The target is a YCII-related domain-containing protein from Cellulomonas.

Target sequence: MTEYMVMLHRVDEHEEALPPEALARSWEAHLAFRAYCDAQGWSVRSQAALRPSRRSRSVRPSGDGFTVTDGPYAETAEQLGGFYLVTTDDLDALTDAVGPMLVNGGTVEIRPTVTYVDGRPVPEDPSLVGHAS

Starting minibinder: MSDEEKRELGFRFMNVMQELVAMSPENGEELYDIVEEKVKTQLGLEDLGFSEEEIERLIDLFVEFHILYKAGDLEKAIRVFREIAKALMSH

The two are predicted to dock like this:
Amino acid sequence: MTEYMVMLHRVDEHEEALPPEALARSWEAHLAFRAYCDAQGWSVRSQAALRPSRRSRSVRPSGDGFTVTDGPYAETAEQLGGFYLVTTDDLDALTDAVGPMLVNGGTVEIRPTVTYVDGRPVPEDPSLVGHAS
Amino acid sequence: MSDEEKRELGFRFMNVMQELVAMSPENGEELYDIVEEKVKTQLGLEDLGFSEEEIERLIDLFVEFHILYKAGDLEKAIRVFREIAKALMSH
């Protein structure tokens, strides 16, 4: 079993412009994803929706101190809008399951977290890494 | 409601839904009391102009959603979800 961070990236302006019925379709798709995880016996340890990236604060080294700016650190059009922490032994099934959440566009990124046993990080499961179709 | 108020209500709505999905199966008066507490403390519907009758109907719908979801009747649970969303967003 490996825990994955399922990250939903979207264009903030597009998300903010969605009419209520399109937002409701997105909420429904997220509910269906959670229900699928539950039906598979996959743990969902945490999930959150994020405010638009203009609400972010970025801190960077600058000289002997730090520079603080509002907005995202990345200059990409898509920004992180939400996430799930899902534990599964079937990355291919997880990969198939996230697609419907993209009903209004965007990208889902699935990235394994570092798994700990007795406070020590363990190697990633080799059978999952590099074998995802 | 303004677009900003609808968006904020949407975040609150989805949090209540997430809690009802994550909690153990319940029913009867115990479930009603749990749902009533969540709706009244988290959604802020009185401040948004919802009547007591509208709030009571919404509580009943959230109760029905939890029961259907925990019974595995996802098609019906989704239909109840849509009814709740419509009632919240069309106000």

All structures and binding effects here are computed rather than measured, so they could be mistaken.

Step 1 makes the binder mutations Arg7Ala and Ile78Leu. Arg7, in helix 1, hydrogen-bonds to the backbone of target Glu16, while Ile78, in helix 4, rests against target Glu28. Put simply, the pair is predicted to stick about as tightly as before. Ala7 loses its contact and Leu78 adds target Leu31, so the effects may cancel. The starting design remains the running best.

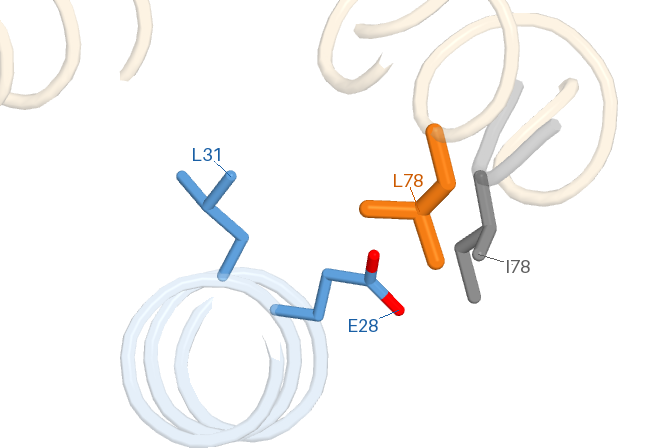
Ile78Leu beside target Glu28 and Leu31, with the old side chain gray, the new one orange and target residues blue. Dashes in these pictures mark polar contacts in a single prediction; some don't hold up in repeat predictions, and the text doesn't count them.

Step 2 pairs Ile78Leu with Gln18Met in helix 1, where the glutamine touches target Gln47. My guess, from the modelling, is that this strengthens binding. Met18 extends the contact to target His30 and Arg34, and Leu78 settles on target Leu31. Flexible, nonpolar methionine probably fits well along those side chains, though it is never tested alone. Both mutations join the running best.

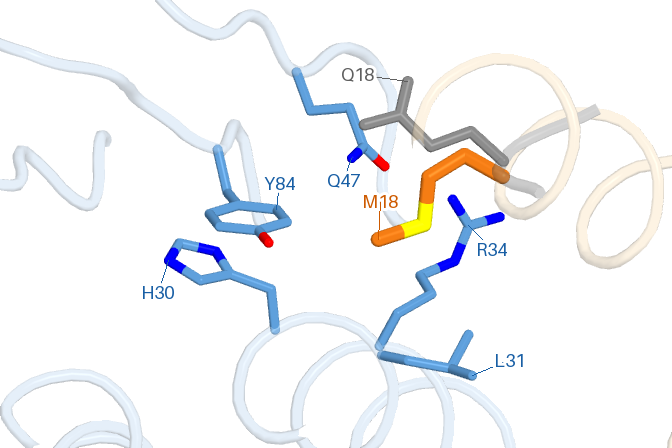
Gln18Met with target His30, Leu31, Arg34, Gln47 and Tyr84.

Step 3 changes helix 1 with Arg7His, Gly10Leu and Phe11Tyr. Arg7 holds target Glu16, Gly10 grazes target Trp27, and Phe11 lies against target Ala49 and Arg51. The predicted binding call is a gain. His7 touches target Glu16, Leu18, Pro20 and Leu23, and hydrogen-bonds to the Leu18 backbone. Leu10 covers target Pro20 and Leu23, while Tyr11 meets target Leu23 and Trp27 and hydrogen-bonds to Glu15. Burying this nonpolar patch with polar anchors alongside plausibly explains the gain, and all three are carried forward.

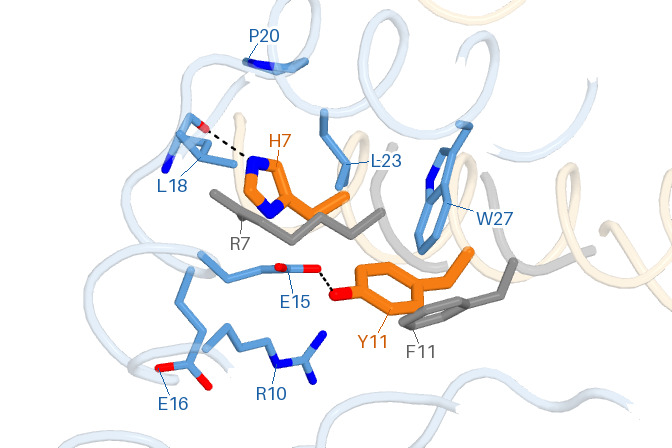
Arg7His and Phe11Tyr near target Glu15, Glu16, Leu18, Pro20, Leu23 and Trp27.

Step 4 tries Leu10Ile, Ala22Arg and Arg82Gln. Leu10 covers target Pro20 and Leu23, Ala22 skims target Arg34, and Arg82 forms a salt bridge with target Glu28. When these are applied, binding is expected to weaken. Ile10 keeps its partners and Arg22 makes little contact, but Gln82 offers only a neutral hydrogen bond. Losing the charge pair may contribute, as may Tyr11 slipping off target Leu23.

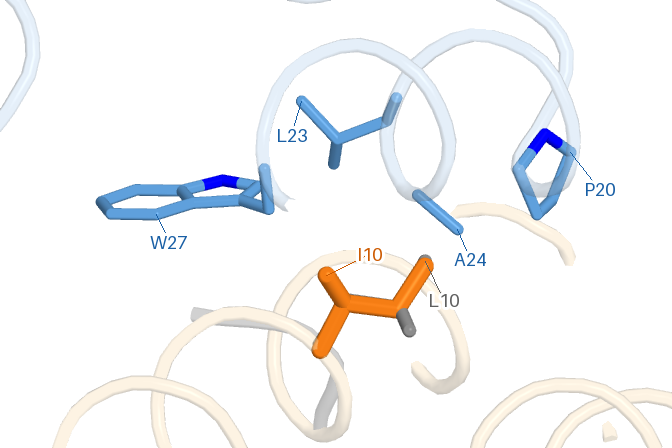
Leu10Ile with target Pro20, Leu23, Ala24 and Trp27.

Step 5 combines His7Gln, Leu10Ser and Val21Ile. His7 and Leu10 share target Pro20 and Leu23, and Val21 leans on target Arg34. Predicted affinity afterward: reduced. Ser10 hydrogen-bonds to target Trp27 and Ile21 adds target Leu31, but Gln7 hardly touches anything and Tyr11 loses its bond to target Glu15. The new contacts apparently cannot replace the cover over target Pro20.

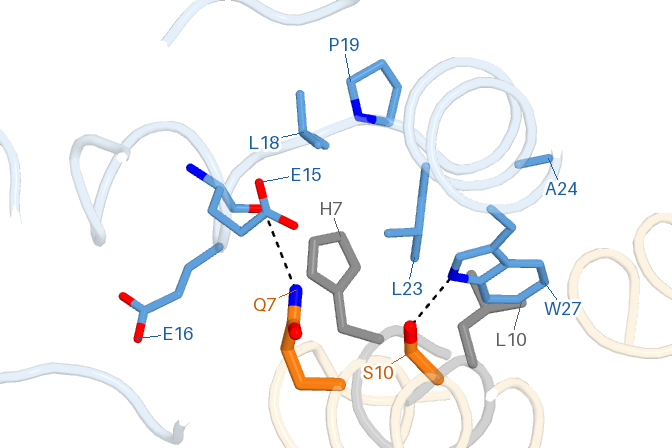
His7Gln and Leu10Ser near target Glu15, Glu16, Leu18, Leu23 and Trp27.

Step 6 takes Leu10Ser, again at the residue covering target Pro20 and Leu23, with Asn27Ser in a binder loop that makes no lasting contact. In this variant, the modelled interaction is weakened. Ser10 only brushes the target, and binder Asp3 and His7 both leave Pro20. Since Ser27 also stays off the interface, the loss of leucine's nonpolar bulk is the likelier cause.

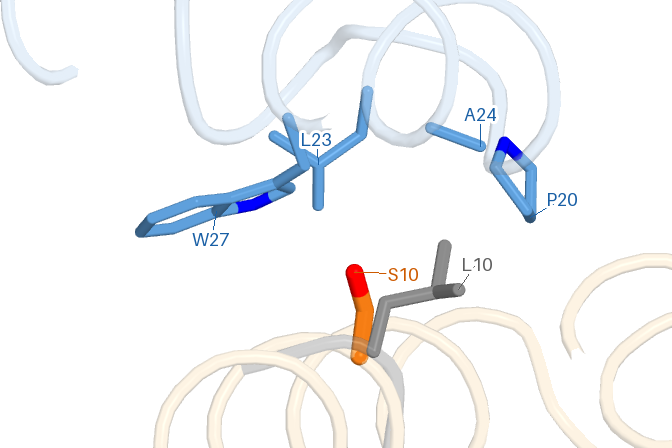
Leu10Ser with target Pro20, Leu23, Ala24 and Trp27.

Step 7 introduces Leu10Met and Ala22Leu, replacing the leucine on target Pro20 and Leu23 and the alanine near target Arg34. Put simply, this binder is predicted to stick far less tightly. Met10 moves to target Ala24, Leu22 finds little to hold, and His7 leaves target Leu18. Position 10 seems to need a particular shape as well as hydrophobicity, though Leu22 could share the blame.

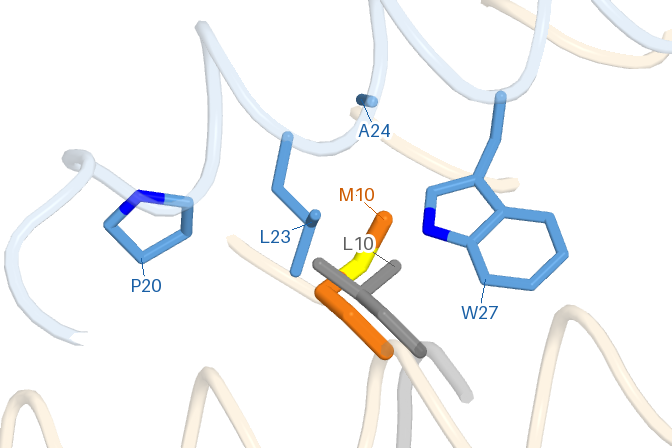
Leu10Met with target Pro20, Leu23, Ala24 and Trp27.

Step 8 makes Asp3Glu and Phe81Tyr. Asp3 touches target Pro20, and Phe81, in helix 4, spans target Trp27, Glu28 and Leu31. My guess from the prediction is that binding is essentially unchanged. Glu3 stays on Pro20, while Tyr81 trades Trp27 for target Ala24, hydrogen-bonding to its backbone. The ring probably does much the same job, and the running best stands.

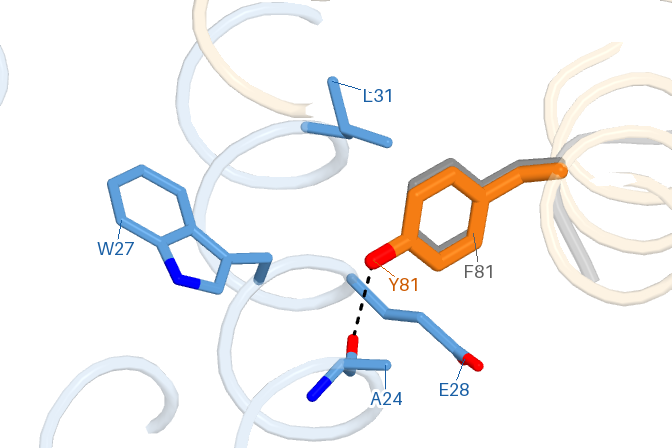
Phe81Tyr with target Ala24, Trp27, Glu28 and Leu31.

Step 9 brings Leu10Val, Phe81Leu and Ala85Ser. Leu10 sits on target Pro20 and Leu23, Phe81 on target Trp27, Glu28 and Leu31, and Ala85 just reaches target Ala24. The computed binding call is a large loss. Val10 gives up Pro20 for Trp27, Leu81 keeps its partners, and Ser85 also meets Trp27. Meanwhile Tyr11 comes off that tryptophan, so the smaller side chains may disturb the packing around it.

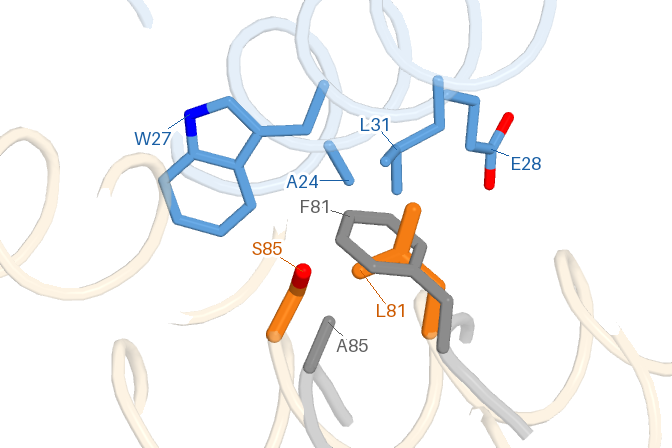
Phe81Leu and Ala85Ser with target Ala24, Trp27, Glu28 and Leu31.

Step 10 tests Asp3Phe and Glu46Lys. Asp3 rests on target Pro20, and Glu46 lies in a loop without steady contact. With these applied, predicted binding should persist about unchanged. Phe3 spreads across target Ala17 through Pro20, but His7 loses Pro20, so the ring may merely take over its neighbor's share. Lys46 stays clear, and neither mutation is kept.

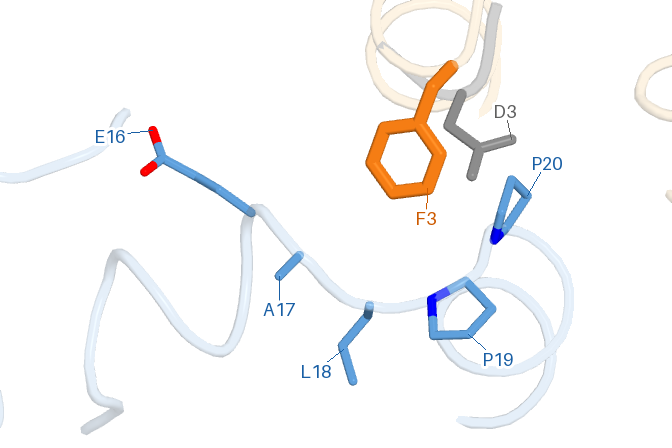
Asp3Phe beside target Glu16 through Pro20.

Step 11 applies His7Arg, Glu8Leu and Val21Ile. His7 bonds to the backbone of target Leu18, Glu8 forms a salt bridge with target Arg51, and Val21 touches target Arg34. Expected affinity: sharply reduced. Arg7 keeps target Pro20 and Leu23 but lacks the hydrogen bond, Leu8 loses contact, and Ile21 only skims target Leu31. Tyr11 also releases target Glu15, so helix 1 probably suffers from shedding its polar anchors together.

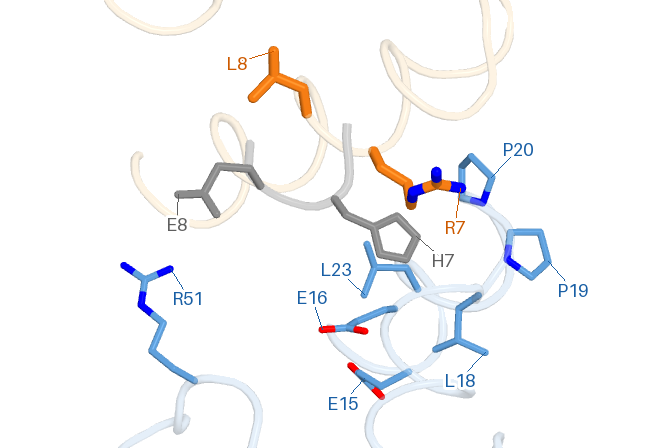
His7Arg and Glu8Leu near target Glu15, Leu18, Pro20, Leu23 and Arg51.

Step 12 makes Asp3Gln, Met18Lys and Tyr69Asn. Asp3 touches target Pro20, and Met18 now lies against target His30 and Leu31. Tyr69, in helix 3, covers target Ala35 and hydrogen-bonds to Asp38. In this variant, the predicted interaction is greatly weakened. Gln3 holds its place, but Lys18 and Asn69 largely disengage, and the Glu8 salt bridge breaks. Charged lysine likely suits target Leu31 poorly, and asparagine is probably too short to stand in for tyrosine.

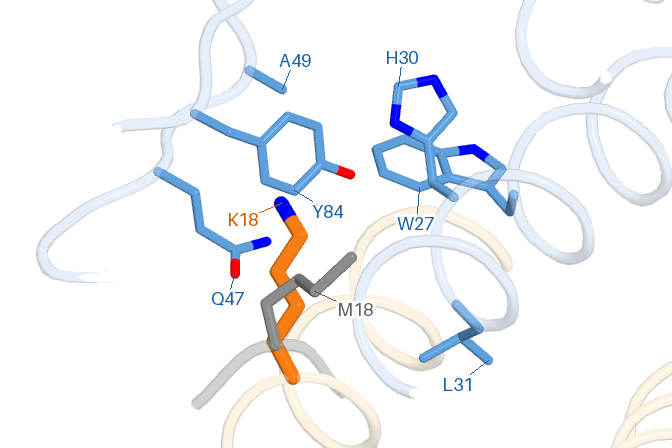
Met18Lys near target Trp27, His30, Leu31 and Ala49.

Step 13 combines Asp3Glu, Tyr11Val and Ala85Gly. Asp3 meets target Pro20, Tyr11 links target Glu15, Leu23 and Trp27, and Ala85 grazes target Ala24. Put simply, the modelled binder holds on much less tightly. All three new residues make faint contact or none. Asp3Glu was tolerated earlier, which points toward the missing tyrosine or toward glycine loosening helix 4.

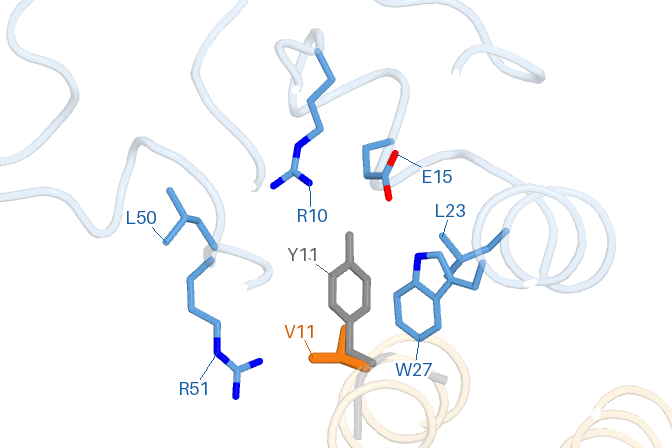
Tyr11Val near target Glu15, Leu23, Trp27 and Arg51.

Step 14 uses Tyr11Asp and Phe81Gly, replacing two rings that both touch target Trp27. My guess, going by the computation, is that this weakens binding. Asp11 detaches, Gly81 scarcely reaches Trp27, and binder Met89 leaves target Pro20, Glu21 and Ala24. Lost packing and an acid near target Glu15 are plausible causes, though the contacts do not explain why the drop is milder than in step 13.

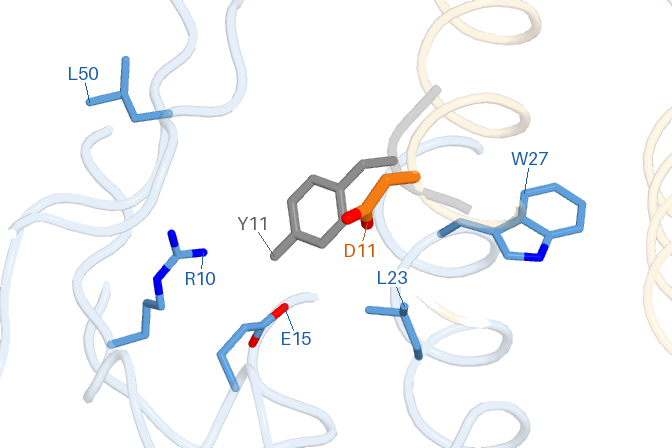
Tyr11Asp near target Glu15, Leu23 and Trp27.

Step 15 tries Glu8Asp and Tyr11Trp, at the residues bonded to target Arg51 and Glu15, respectively. The predicted binding call is a heavy loss. Asp8 keeps the charge but loses the salt bridge, presumably for lack of reach. Trp11 touches target Trp27 and Ala49 but abandons Glu15 and Leu23. Even chemically similar replacements seem to miss the required geometry here.

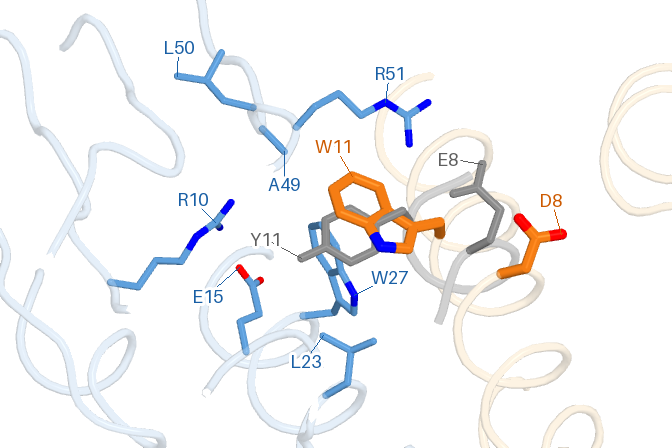
Tyr11Trp and Glu8Asp near target Glu15, Trp27, Ala49 and Arg51.

Step 16 introduces Asp3Gly, Glu8Tyr and Tyr69Glu. The old residues engage target Pro20, Arg51, and Ala35 and Asp38, respectively. When these are applied, binding is expected to weaken severely. No reliable bound arrangement emerges, so the new contacts are unknown. Chemically, Tyr8 cannot form the salt bridge, and Glu69 could repel target Asp38.

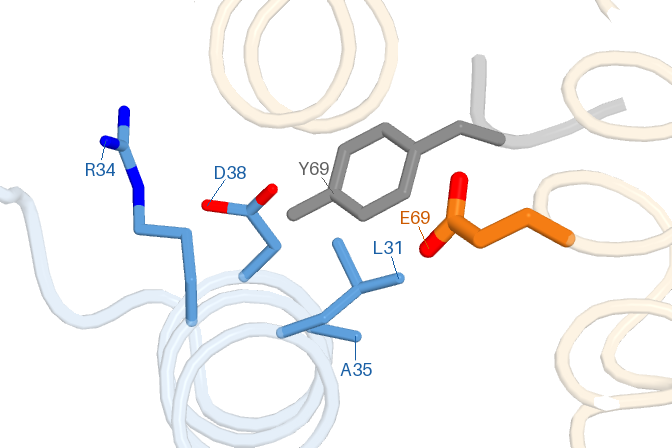
Tyr69Glu with target Leu31, Arg34, Ala35 and Asp38.

Step 17 makes Tyr11Lys and Tyr69Ser, at the tyrosines that hydrogen-bond to target Glu15 and Asp38. Computed affinity: much reduced. Again the binder cannot be placed with confidence. Lysine could in principle pair with Glu15, but removing rings from both ends of the interface likely costs too much packing.

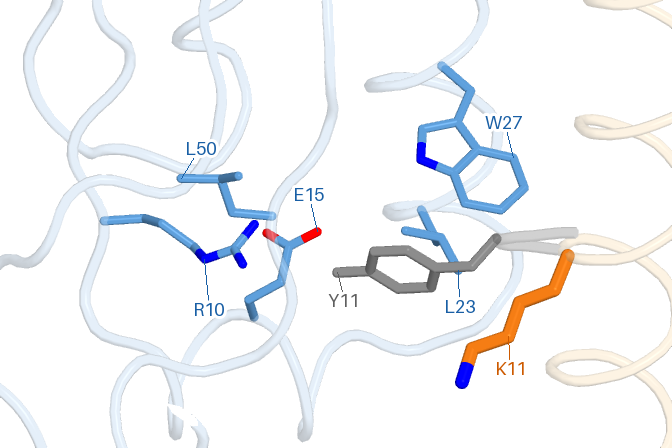
Tyr11Lys near target Glu15, Leu23 and Trp27.

Step 18 pairs Met18Ile with Phe65Trp. Met18 touches target His30 and Leu31, and Phe65, in helix 3, also rests on Leu31. In this variant, the predicted interaction is roughly preserved. Ile18 moves to target Gln47 and Ala48, while Trp65 stays on Leu31. Both sites appear to accept another hydrophobic residue, but the running best does not change.

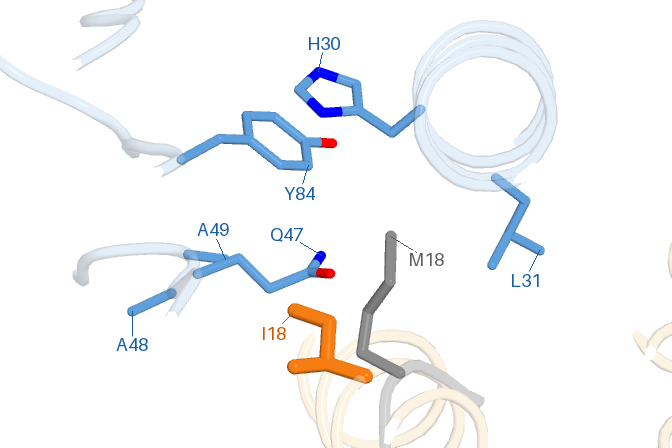
Met18Ile near target His30, Leu31, Gln47 and Ala48.

Step 19 applies Tyr11Gln and Tyr69Asp. Tyr11 holds target Glu15, Leu23 and Trp27, and Tyr69 holds target Ala35 and Asp38. Put simply, this binder is predicted to grip far more weakly. It shifts on the target, with Gln11 meeting Pro20 and Asp69 forming a salt bridge to Arg34, while His7 loses its backbone bond. The new charge pair apparently cannot make up for the tyrosines.

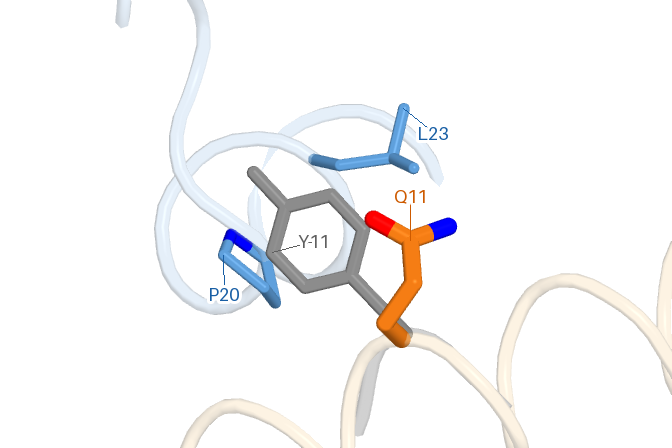
Tyr11Gln near target Pro20 and Leu23, with the old binder laid onto the new pose.

The overall best comes from step 3 and carries Arg7His, Gly10Leu, Phe11Tyr, Gln18Met and Ile78Leu. It is predicted to bind far better than the start, with a confidently modelled interface.

Final sequence: MSDEEKHELLYRFMNVMMELVAMSPENGEELYDIVEEKVKTQLGLEDLGFSEEEIERLIDLFVEFHILYKAGDLEKALRVFREIAKALMSH

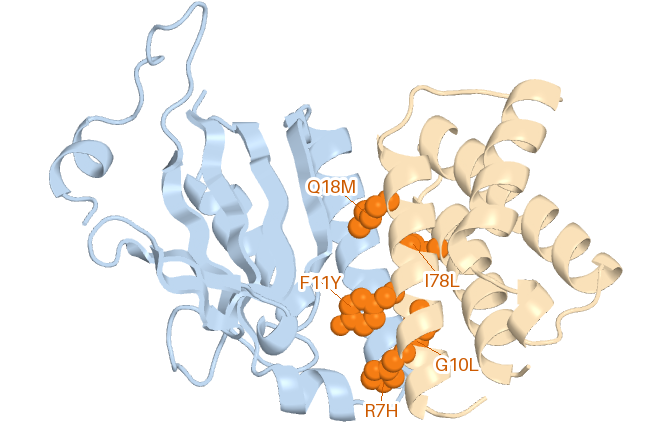
The final complex, with the target pale blue, the binder pale orange and side chains that differ from the start as orange spheres.

The predictions favor a binder that covers the target's nonpolar stretch of Pro20, Leu23, Trp27 and Leu31 and anchors its edges with polar bonds. On the binder, that means leucine at 10, hydrophobic residues at 14, 18 and 78, and aromatic rings at 65 and 81. The favored anchors are His7 to the target's Leu18 backbone, Glu8 to its Arg51, Tyr11 to its Glu15, Tyr69 to its Asp38 and Arg82 to its Glu28. Binder position 3 is comparatively forgiving.

Because the mutations come in groups, individual effects remain inferences. Still, the predictions argue against replacing Leu10 or either anchoring tyrosine, shortening or neutralizing Glu8, putting lysine at 18, or removing the ring at 81.